Researcher: The target is Family with sequence similarity 50 member A, from teleost fish. Its site consists of helical stretches and the loop between them.

Target sequence: MAQYKGAASEAGRAMQLMKKREKEREQLEQLKQKIAEDNMVKSNIDKKFSAHYDAVEAELKSSTVGLVTLNDMKAKQEALVKEREKQLAKKEQSKELQL

Starting minibinder: SKERIKRFVLQAANYFLNDLIEEGDEEDAKQLINIVEKILKMIEEGDEEAREEIIKQAEEYGSENIVYIAKFLLKAVEKLKNR

Predicted complex (target, then binder):
């Protein structure tokens, strides 16, 4: 089985090596950029976690904070839904009057 | 104590909920509440296997904010248990 050859001349072979080396350099630079971006994202997440944790801990240590219950949170979310439904009903009423 | 840990979870979750309410994000707010319910049940029952289920639920929902909040709350629970 015959094998296909690359460049037939010394100049052609040197050019292929230079292209390969340039491609490898570009791939390495892309990897370095990706690693730097991943490290920056991870550092920001860690800072955000610490800030949120410290804020919550300080609020609880004050001992003047009222207790939050799960029902309080459900009521807030349900109020948001009801407000959205009220606005949609007003929009349909206005649309009906334009007939 | 379980009560102290549960109070931290509720306070932290309420902090995030207030931001979601201001943005009008009712679906994320509903999902946050569901995750909090599961975390509170995990704390009360001592079911450590629920941790991975809760993270999976947040990831399947597909909000990066909800995934962060779920992981935050779970990490905080572990930190408070070790005190």
């Amino acid at each position: 089985m015959a094998q296909y050859k690359g460049a037939a001349s010394e100049a052609g072979r040197a050019m292929q090596l230079m292209k390969k080396r340039e491609k490898e350099r570009e791939q390495l630079e892309q990897l370095k950029q990706k690693i730097a971006e991943d490290n920056m994202v991870k550092s920001n997440i860690d800072k955000k976690f610490s800030a949120h944790y410290d804020a919550v801990e300080a609020e609880l240590k004050s001992s003047t904070v009222g207790l939050v219950t799960l029902n309080d949170m459900k009521a807030k979310q349900e109020a948001l839904v009801k407000e959205r439904e009220k606005q949609l009903a007003k929009k349909e009423q206005s649309k009906e009057l334009q007939l | 104590s379980k009560e102290r840990i549960k109070r931290f979870v509720l306070q932290a979750a309420n902090y995030f909920l207030n931001d979601l309410i201001e943005e009008g994000d009712e679906e994320d707010a509903k999902q946050l509440i569901n995750i909090v319910e599961k975390i509170l049940k995990m704390i009360e029952e001592g079911d450590e296997e629920a941790r991975e289920e809760i993270i999976k639920q947040a990831e399947e929902y597909g909000s990066e904010n909800i995934v962060y909040i779920a992981k935050f709350l779970l990490k905080a629970v572990e930190k408070l248990k070790n005190r």

Modeller: Every structure and binding outcome here comes from computation, not experiment. Position numbers refer to the binder, and the residues they contact belong to the target. Each variant is compared with the parent sequence, the best design so far.

Researcher: The binder's A13 rests against the target's M73. Describe the change in predicted affinity from A to N at position 13.

Modeller: Predicted affinity falls. No reliable bound arrangement emerges, so contacts cannot explain it, though a larger, polar side chain may fit poorly against methionine.

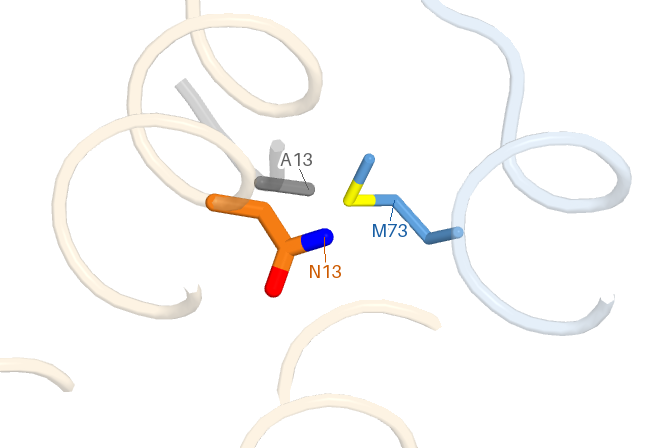
A to N at position 13 beside target M73, with the old side chain gray, the new one orange and target residues blue. Here and below, any dashes link polar atoms that lie close in one sampled model; only those that persist from model to model count as bonds in the text.

Researcher: Binder F72 lies against F49, H52 and Y53. Could F to D at position 72 cost the binder some grip?

Modeller: No, the predicted grip stays as before, and the parent sequence stands. Aspartate loses H52 but keeps F49 and Y53, and hydrogen bonding to Y53 may offset the missing ring.

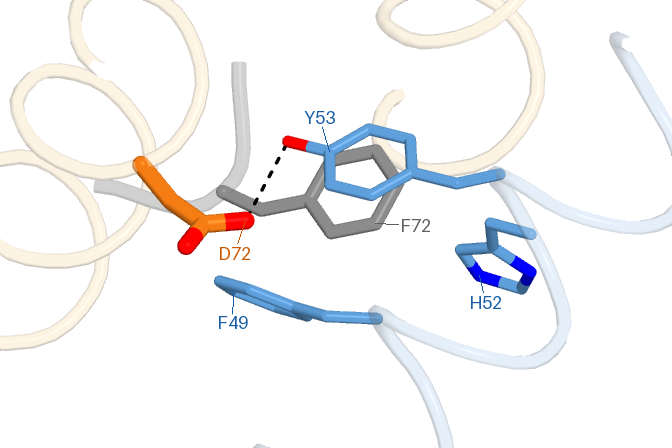
F to D at position 72, with target F49, H52 and Y53.

Researcher: Binder L17 touches M73 and K76. Does L to Q at position 17 make a stronger binder or a weaker one?

Modeller: A stronger one, as predicted here, and it becomes the parent sequence. Glutamine keeps both contacts and hydrogen-bonds to the M73 backbone, probably adding a polar anchor while preserving the packing.

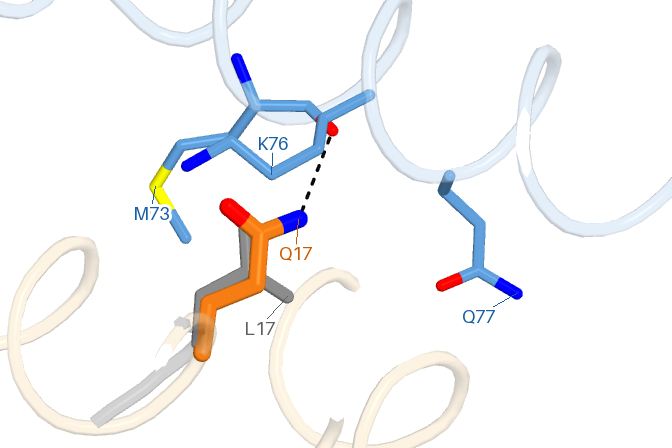
L to Q at position 17, with target M73, K76 and Q77.

Researcher: Binder F72 still meets F49, H52 and Y53. How does predicted affinity respond to F to N at position 72?

Modeller: Predicted affinity falls. Asparagine retains only F49. Unlike aspartate, it gives up Y53, which may matter in this parent sequence.

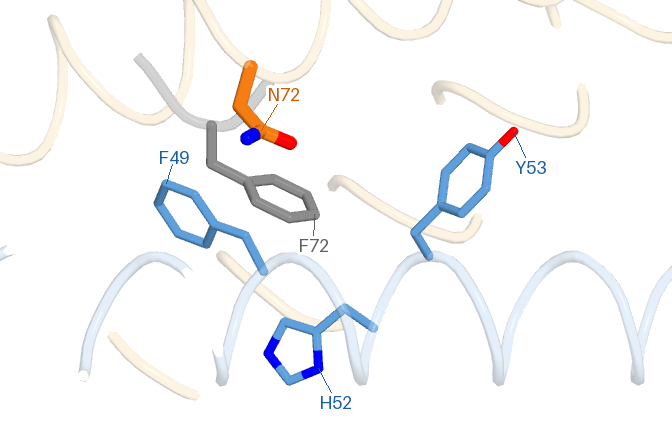
F to N at position 72, with target F49, H52 and Y53.

Researcher: Binder A12 touches V56. Could A to L at position 12 loosen the grip?

Modeller: No, the modelled grip tightens, and the mutation is carried forward. Leucine reaches H52 and Y53 as well as V56, likely filling space that alanine leaves empty against the target helix.

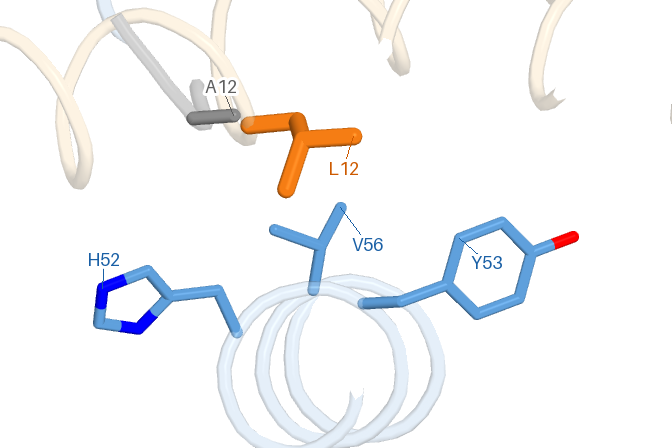
A to L at position 12, with target H52, Y53 and V56.

Researcher: Binder Y15 contacts H52, A55, V56 and E59, hydrogen-bonding to the last, while binder I33 touches K74 and Q77. Is a variant with Y to K at position 15 and I to K at position 33 stronger or weaker?

Modeller: Weaker, by prediction. Binder K15 forms a salt bridge with E59 but loses A55. Binder K33 loses Q77, and the bridge from binder E37 to K74 disappears. Either mutation could be responsible.

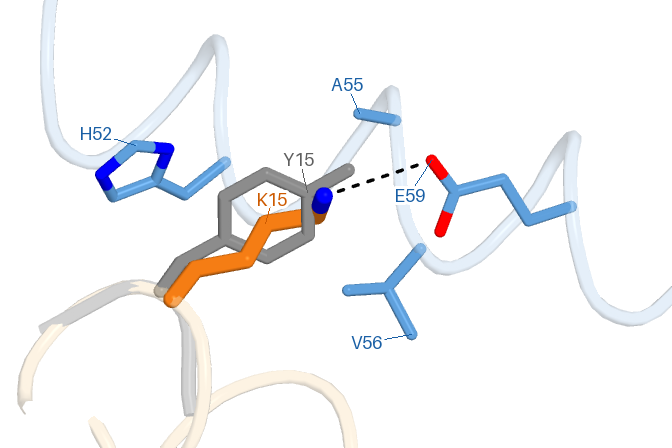
Y to K at position 15, with target H52, A55, V56 and E59.

Researcher: Binder R7 now touches L60 and L67, and binder F72 touches F49 and Y53. Describe the effect of R to Q at position 7 with F to N at position 72.

Modeller: Predicted affinity rises, and both mutations enter the parent sequence. Binder Q7 keeps L67 and hydrogen-bonds to the V68 backbone, while binder N72 keeps F49 and hydrogen-bonds to D46. Neither earns the credit alone. The glutamine may outweigh an unfavorable asparagine, or binder L12, now covering Y53, may make the ring dispensable.

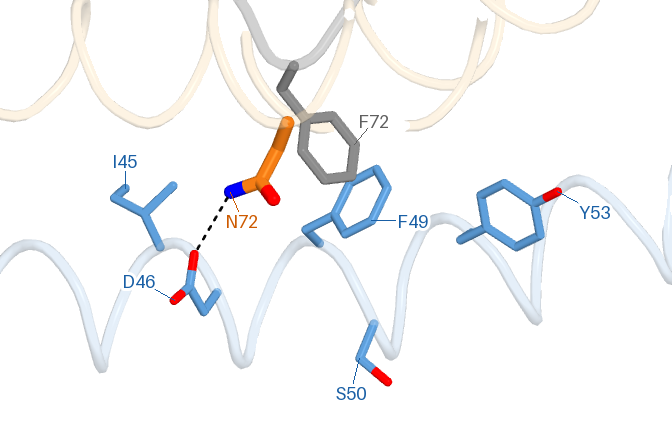
F to N at position 72, with target I45, D46, F49, S50 and Y53.

Researcher: Binder N18 hydrogen-bonds to K76. Could N to D at position 18 weaken the hold?

Modeller: No, the computed hold is about the same, so asparagine stays. Aspartate makes a salt bridge with K76, perhaps gaining no more than it costs to draw a charge out of water.

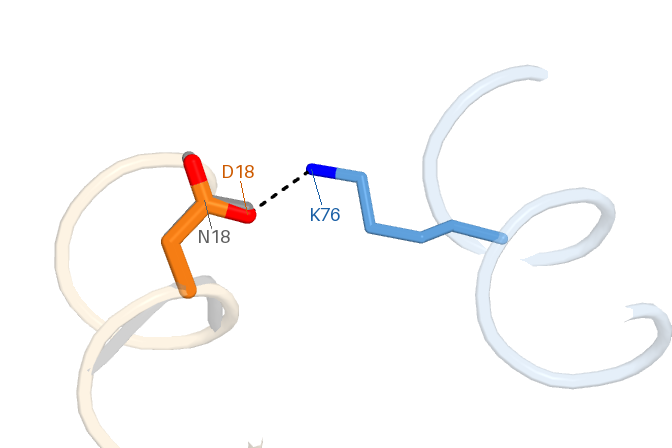
N to D at position 18, with target K76.

Researcher: Binder Q11 nestles among V56, L60, L67 and V68 and hydrogen-bonds to the backbone of G66 and V68. Binder Y68 touches V41, K42 and I45. Is binding stronger or weaker with Q to N at position 11 and Y to L at position 68?

Modeller: It is predicted to be far weaker. Binder N11 loses L60, L67 and the G66 bond, and binder L68 loses V41. The shorter amide may be unable to span the helix and loop, though the two effects are not separated.

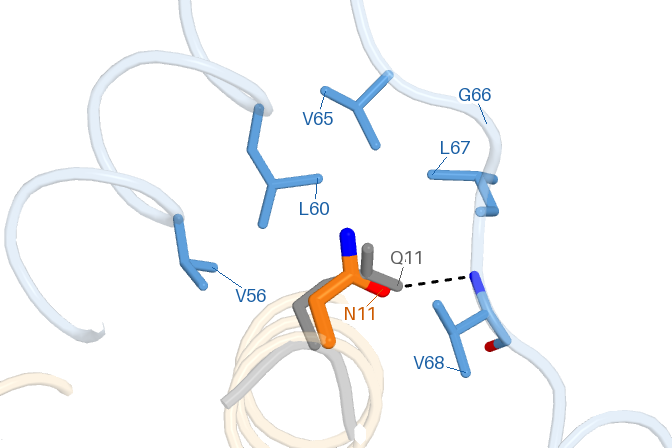
Q to N at position 11, with target V56, L60 and loop residues V65 to V68.

Researcher: Take binder Y68 by itself, against V41, K42 and I45. What does Y to E at position 68 do to predicted affinity?

Modeller: Predicted affinity holds steady, and tyrosine remains. Glutamate keeps K42 and I45 but loses V41 and sits near the like-charged D46. That tolerance suggests, without proving, that position 11 drives the preceding large loss.

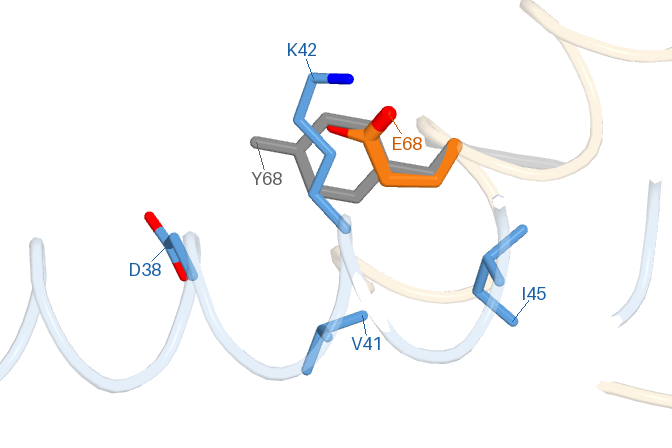
Y to E at position 68, with target D38, V41, K42 and I45.

Researcher: Binder Y15 lies over H52, A55 and V56 and hydrogen-bonds to E59. Could Y to K at position 15 alone cost some grip?

Modeller: Yes, the predicted grip loosens. Lysine again pairs with E59 and loses A55. The salt bridge apparently cannot replace the ring's broad packing surface.

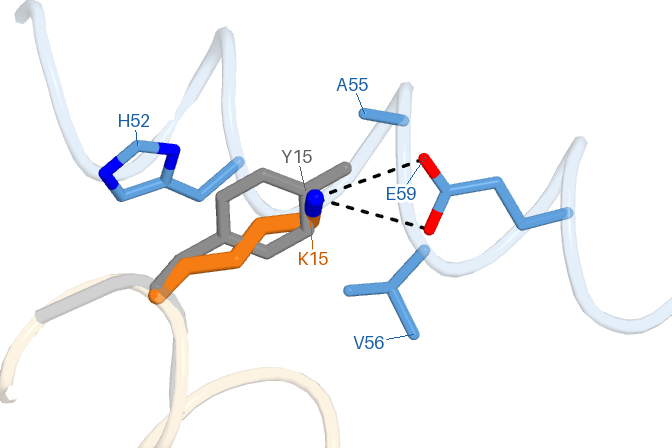
Y to K at position 15, with target H52, A55, V56 and E59.

Researcher: Binder F16 sits against K48, F49 and H52. Which better describes F to S at position 16, stronger or weaker?

Modeller: Much weaker, in the prediction. Serine only grazes F49 and H52, and binder E64 loses D38 and V41. Removing the large ring probably leaves a hollow in the interface.

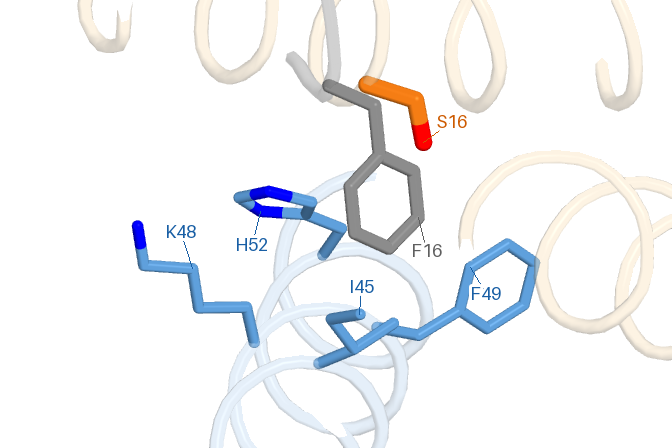
F to S at position 16, with target I45, K48, F49 and H52.

Researcher: Binder N65 just brushes V41 and I45. Describe the effect of N to E at position 65.

Modeller: Predicted affinity holds steady, and the mutation is not kept. Glutamate settles against I45 while binder E64 loses V41, possibly an even trade.

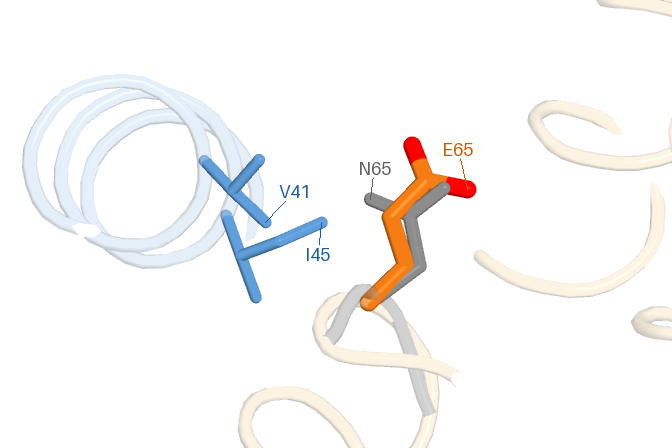
N to E at position 65, with target V41 and I45.

Researcher: Binder N14 touches V68 and hydrogen-bonds to K76. Could N to D at position 14 loosen the grip?

Modeller: No, the modelled grip stays as before, as does the parent sequence. Aspartate keeps V68 and forms a salt bridge with K76. As at position 18, a neutral hydrogen bond seems to serve this lysine equally well.

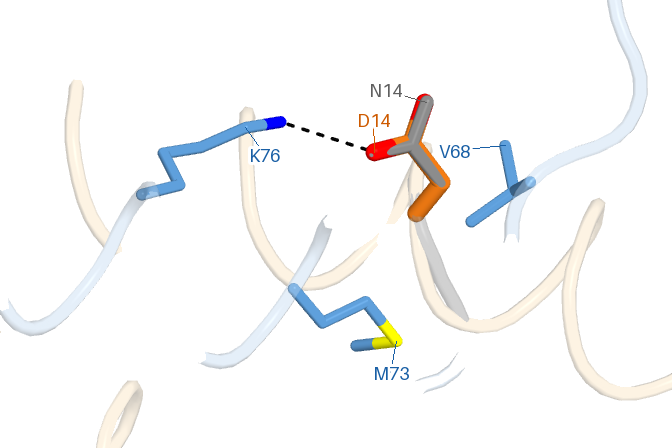
N to D at position 14, with target V68, M73 and K76.

Researcher: Binder A29 scarcely reaches Q77, and binder N65 skims V41 and I45. Does A to V at position 29 with N to E at position 65 bind more strongly or more weakly?

Modeller: Neither; it is predicted to bind equivalently and is not carried forward. Valine meets Q77 and glutamate meets I45, but binder Q17 loses its hydrogen bond to K76. The changes may cancel, or each may matter little.

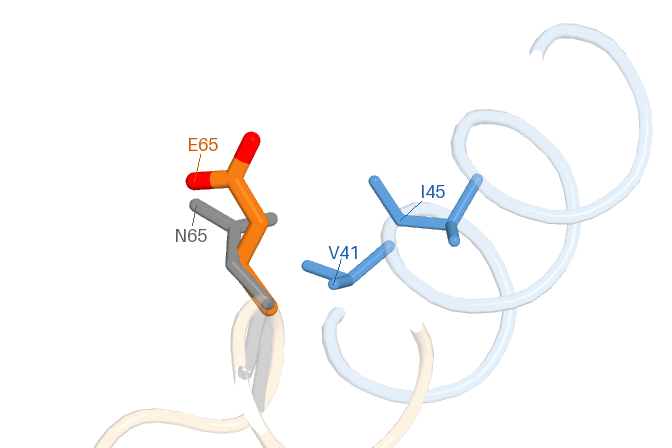
N to E at position 65, with target V41 and I45.

Researcher: Binder D19 touches K48 and hydrogen-bonds to H52. How does D to R at position 19 change predicted affinity?

Modeller: Predicted affinity falls sharply. There is no dependable model of this complex to read contacts from. Plausibly, a bulky positive side chain repels K48 and forfeits the H52 bond.

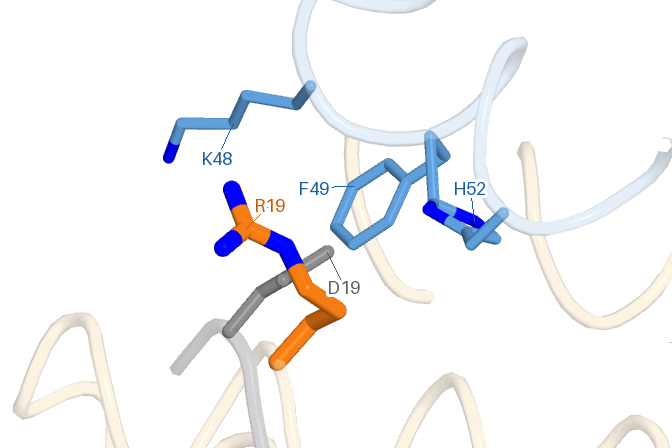
D to R at position 19, with target K48, F49 and H52.

Researcher: Binder F8 lies along Y53, V56, E57 and L60. Could F to Y at position 8 cost some grip?

Modeller: No, the expected grip is about the same, and phenylalanine stays. Tyrosine touches the same residues, suggesting that the ring does the work and the hydroxyl adds little.

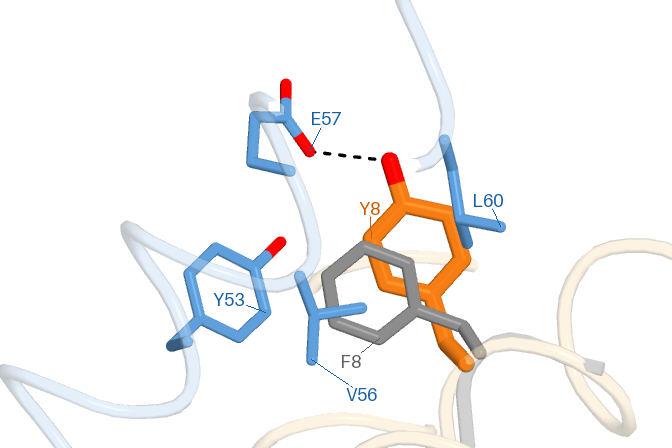
F to Y at position 8, with target Y53, V56, E57 and L60.

Researcher: Binder F16 contacts K48, F49 and H52. Does F to Y at position 16 give a stronger binder or a weaker one?

Modeller: A weaker one, as modelled. Tyrosine keeps H52, touches I45 and hydrogen-bonds to its backbone, but leaves K48 and F49. Binder L12 also loses Y53. Accommodating the hydroxyl may pull the ring from its preferred seat.

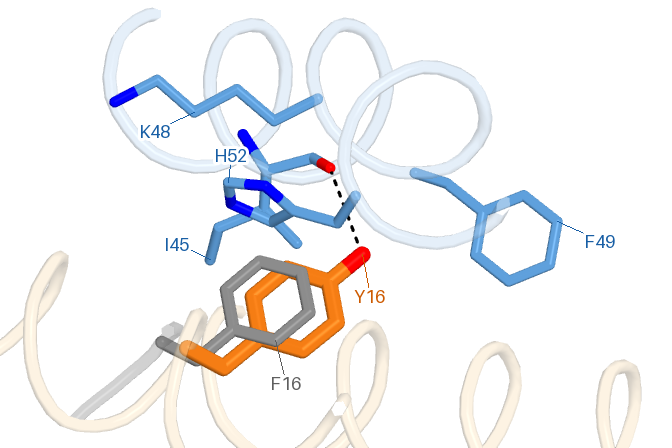
F to Y at position 16, with target I45, K48, F49 and H52.

Researcher: Binder E26 touches L80 and forms a salt bridge with R84, while binder Y68 meets V41, K42 and I45. Describe the effect of E to A at position 26 with Y to N at position 68.

Modeller: Predicted affinity holds steady, and neither is kept. Alanine loses R84 but retains L80, and its backbone hydrogen-bonds to Q77. Asparagine retains K42 and I45. Neither the salt bridge nor the ring appears essential, although opposing effects could be hidden.

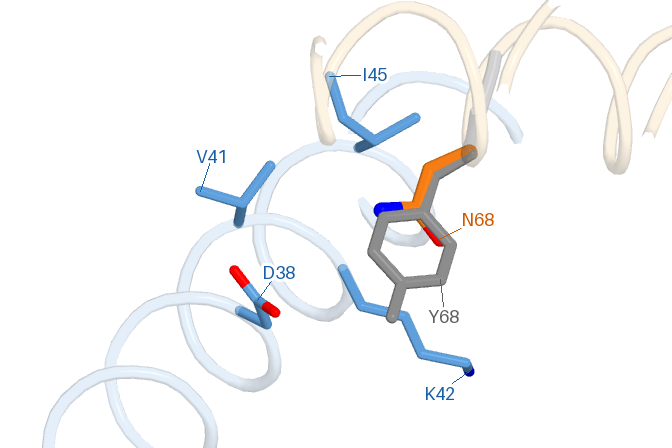
Y to N at position 68, with target D38, V41, K42 and I45.

Researcher: Which design is best overall?

Modeller: The one combining R to Q at position 7, A to L at position 12, L to Q at position 17 and F to N at position 72. It is predicted to bind far better than the start, with a confidently modelled interface.

Final sequence: SKERIKQFVLQLANYFQNDLIEEGDEEDAKQLINIVEKILKMIEEGDEEAREEIIKQAEEYGSENIVYIAKNLLKAVEKLKNR

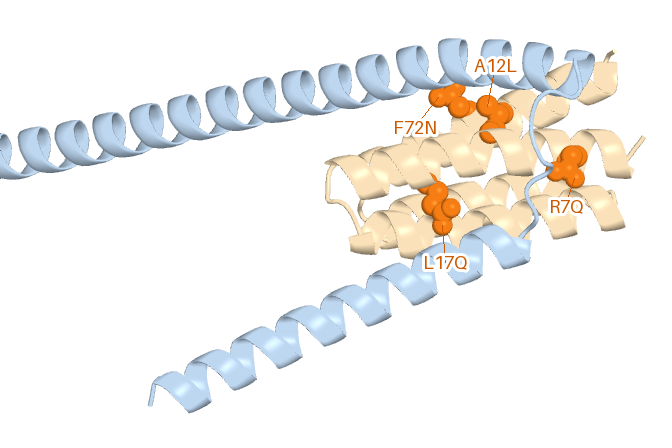
The whole final complex, with the target pale blue, the binder pale orange and side chains that differ from the start as orange spheres.

Researcher: What does this target want from a binder?

Modeller: The predictions favor an interface carried by the binder's first helix. Large side chains cover the target from K48 to L60: an aromatic ring at position 8, leucine at 12, tyrosine at 15 and phenylalanine at 16. Glutamines at 7, 11 and 17 hydrogen-bond to the target backbone, with the clearest evidence at 17. Position 13 favors alanine beside M73, position 19 favors aspartate near K48 and H52, and either asparagine or aspartate serves K76 from 14 or 18. Positions 65 and 68 are more forgiving, while asparagine at 72 is favored only in combination with other mutations.

The predictions argue against asparagine at 13, lysine at 15, tyrosine at 16 and probably a shorter side chain at 11. The costliest single mutations are serine at 16 and arginine at 19. New salt bridges alone bring no predicted gain; the improvements come with fuller hydrophobic packing and hydrogen bonds to the target's backbone.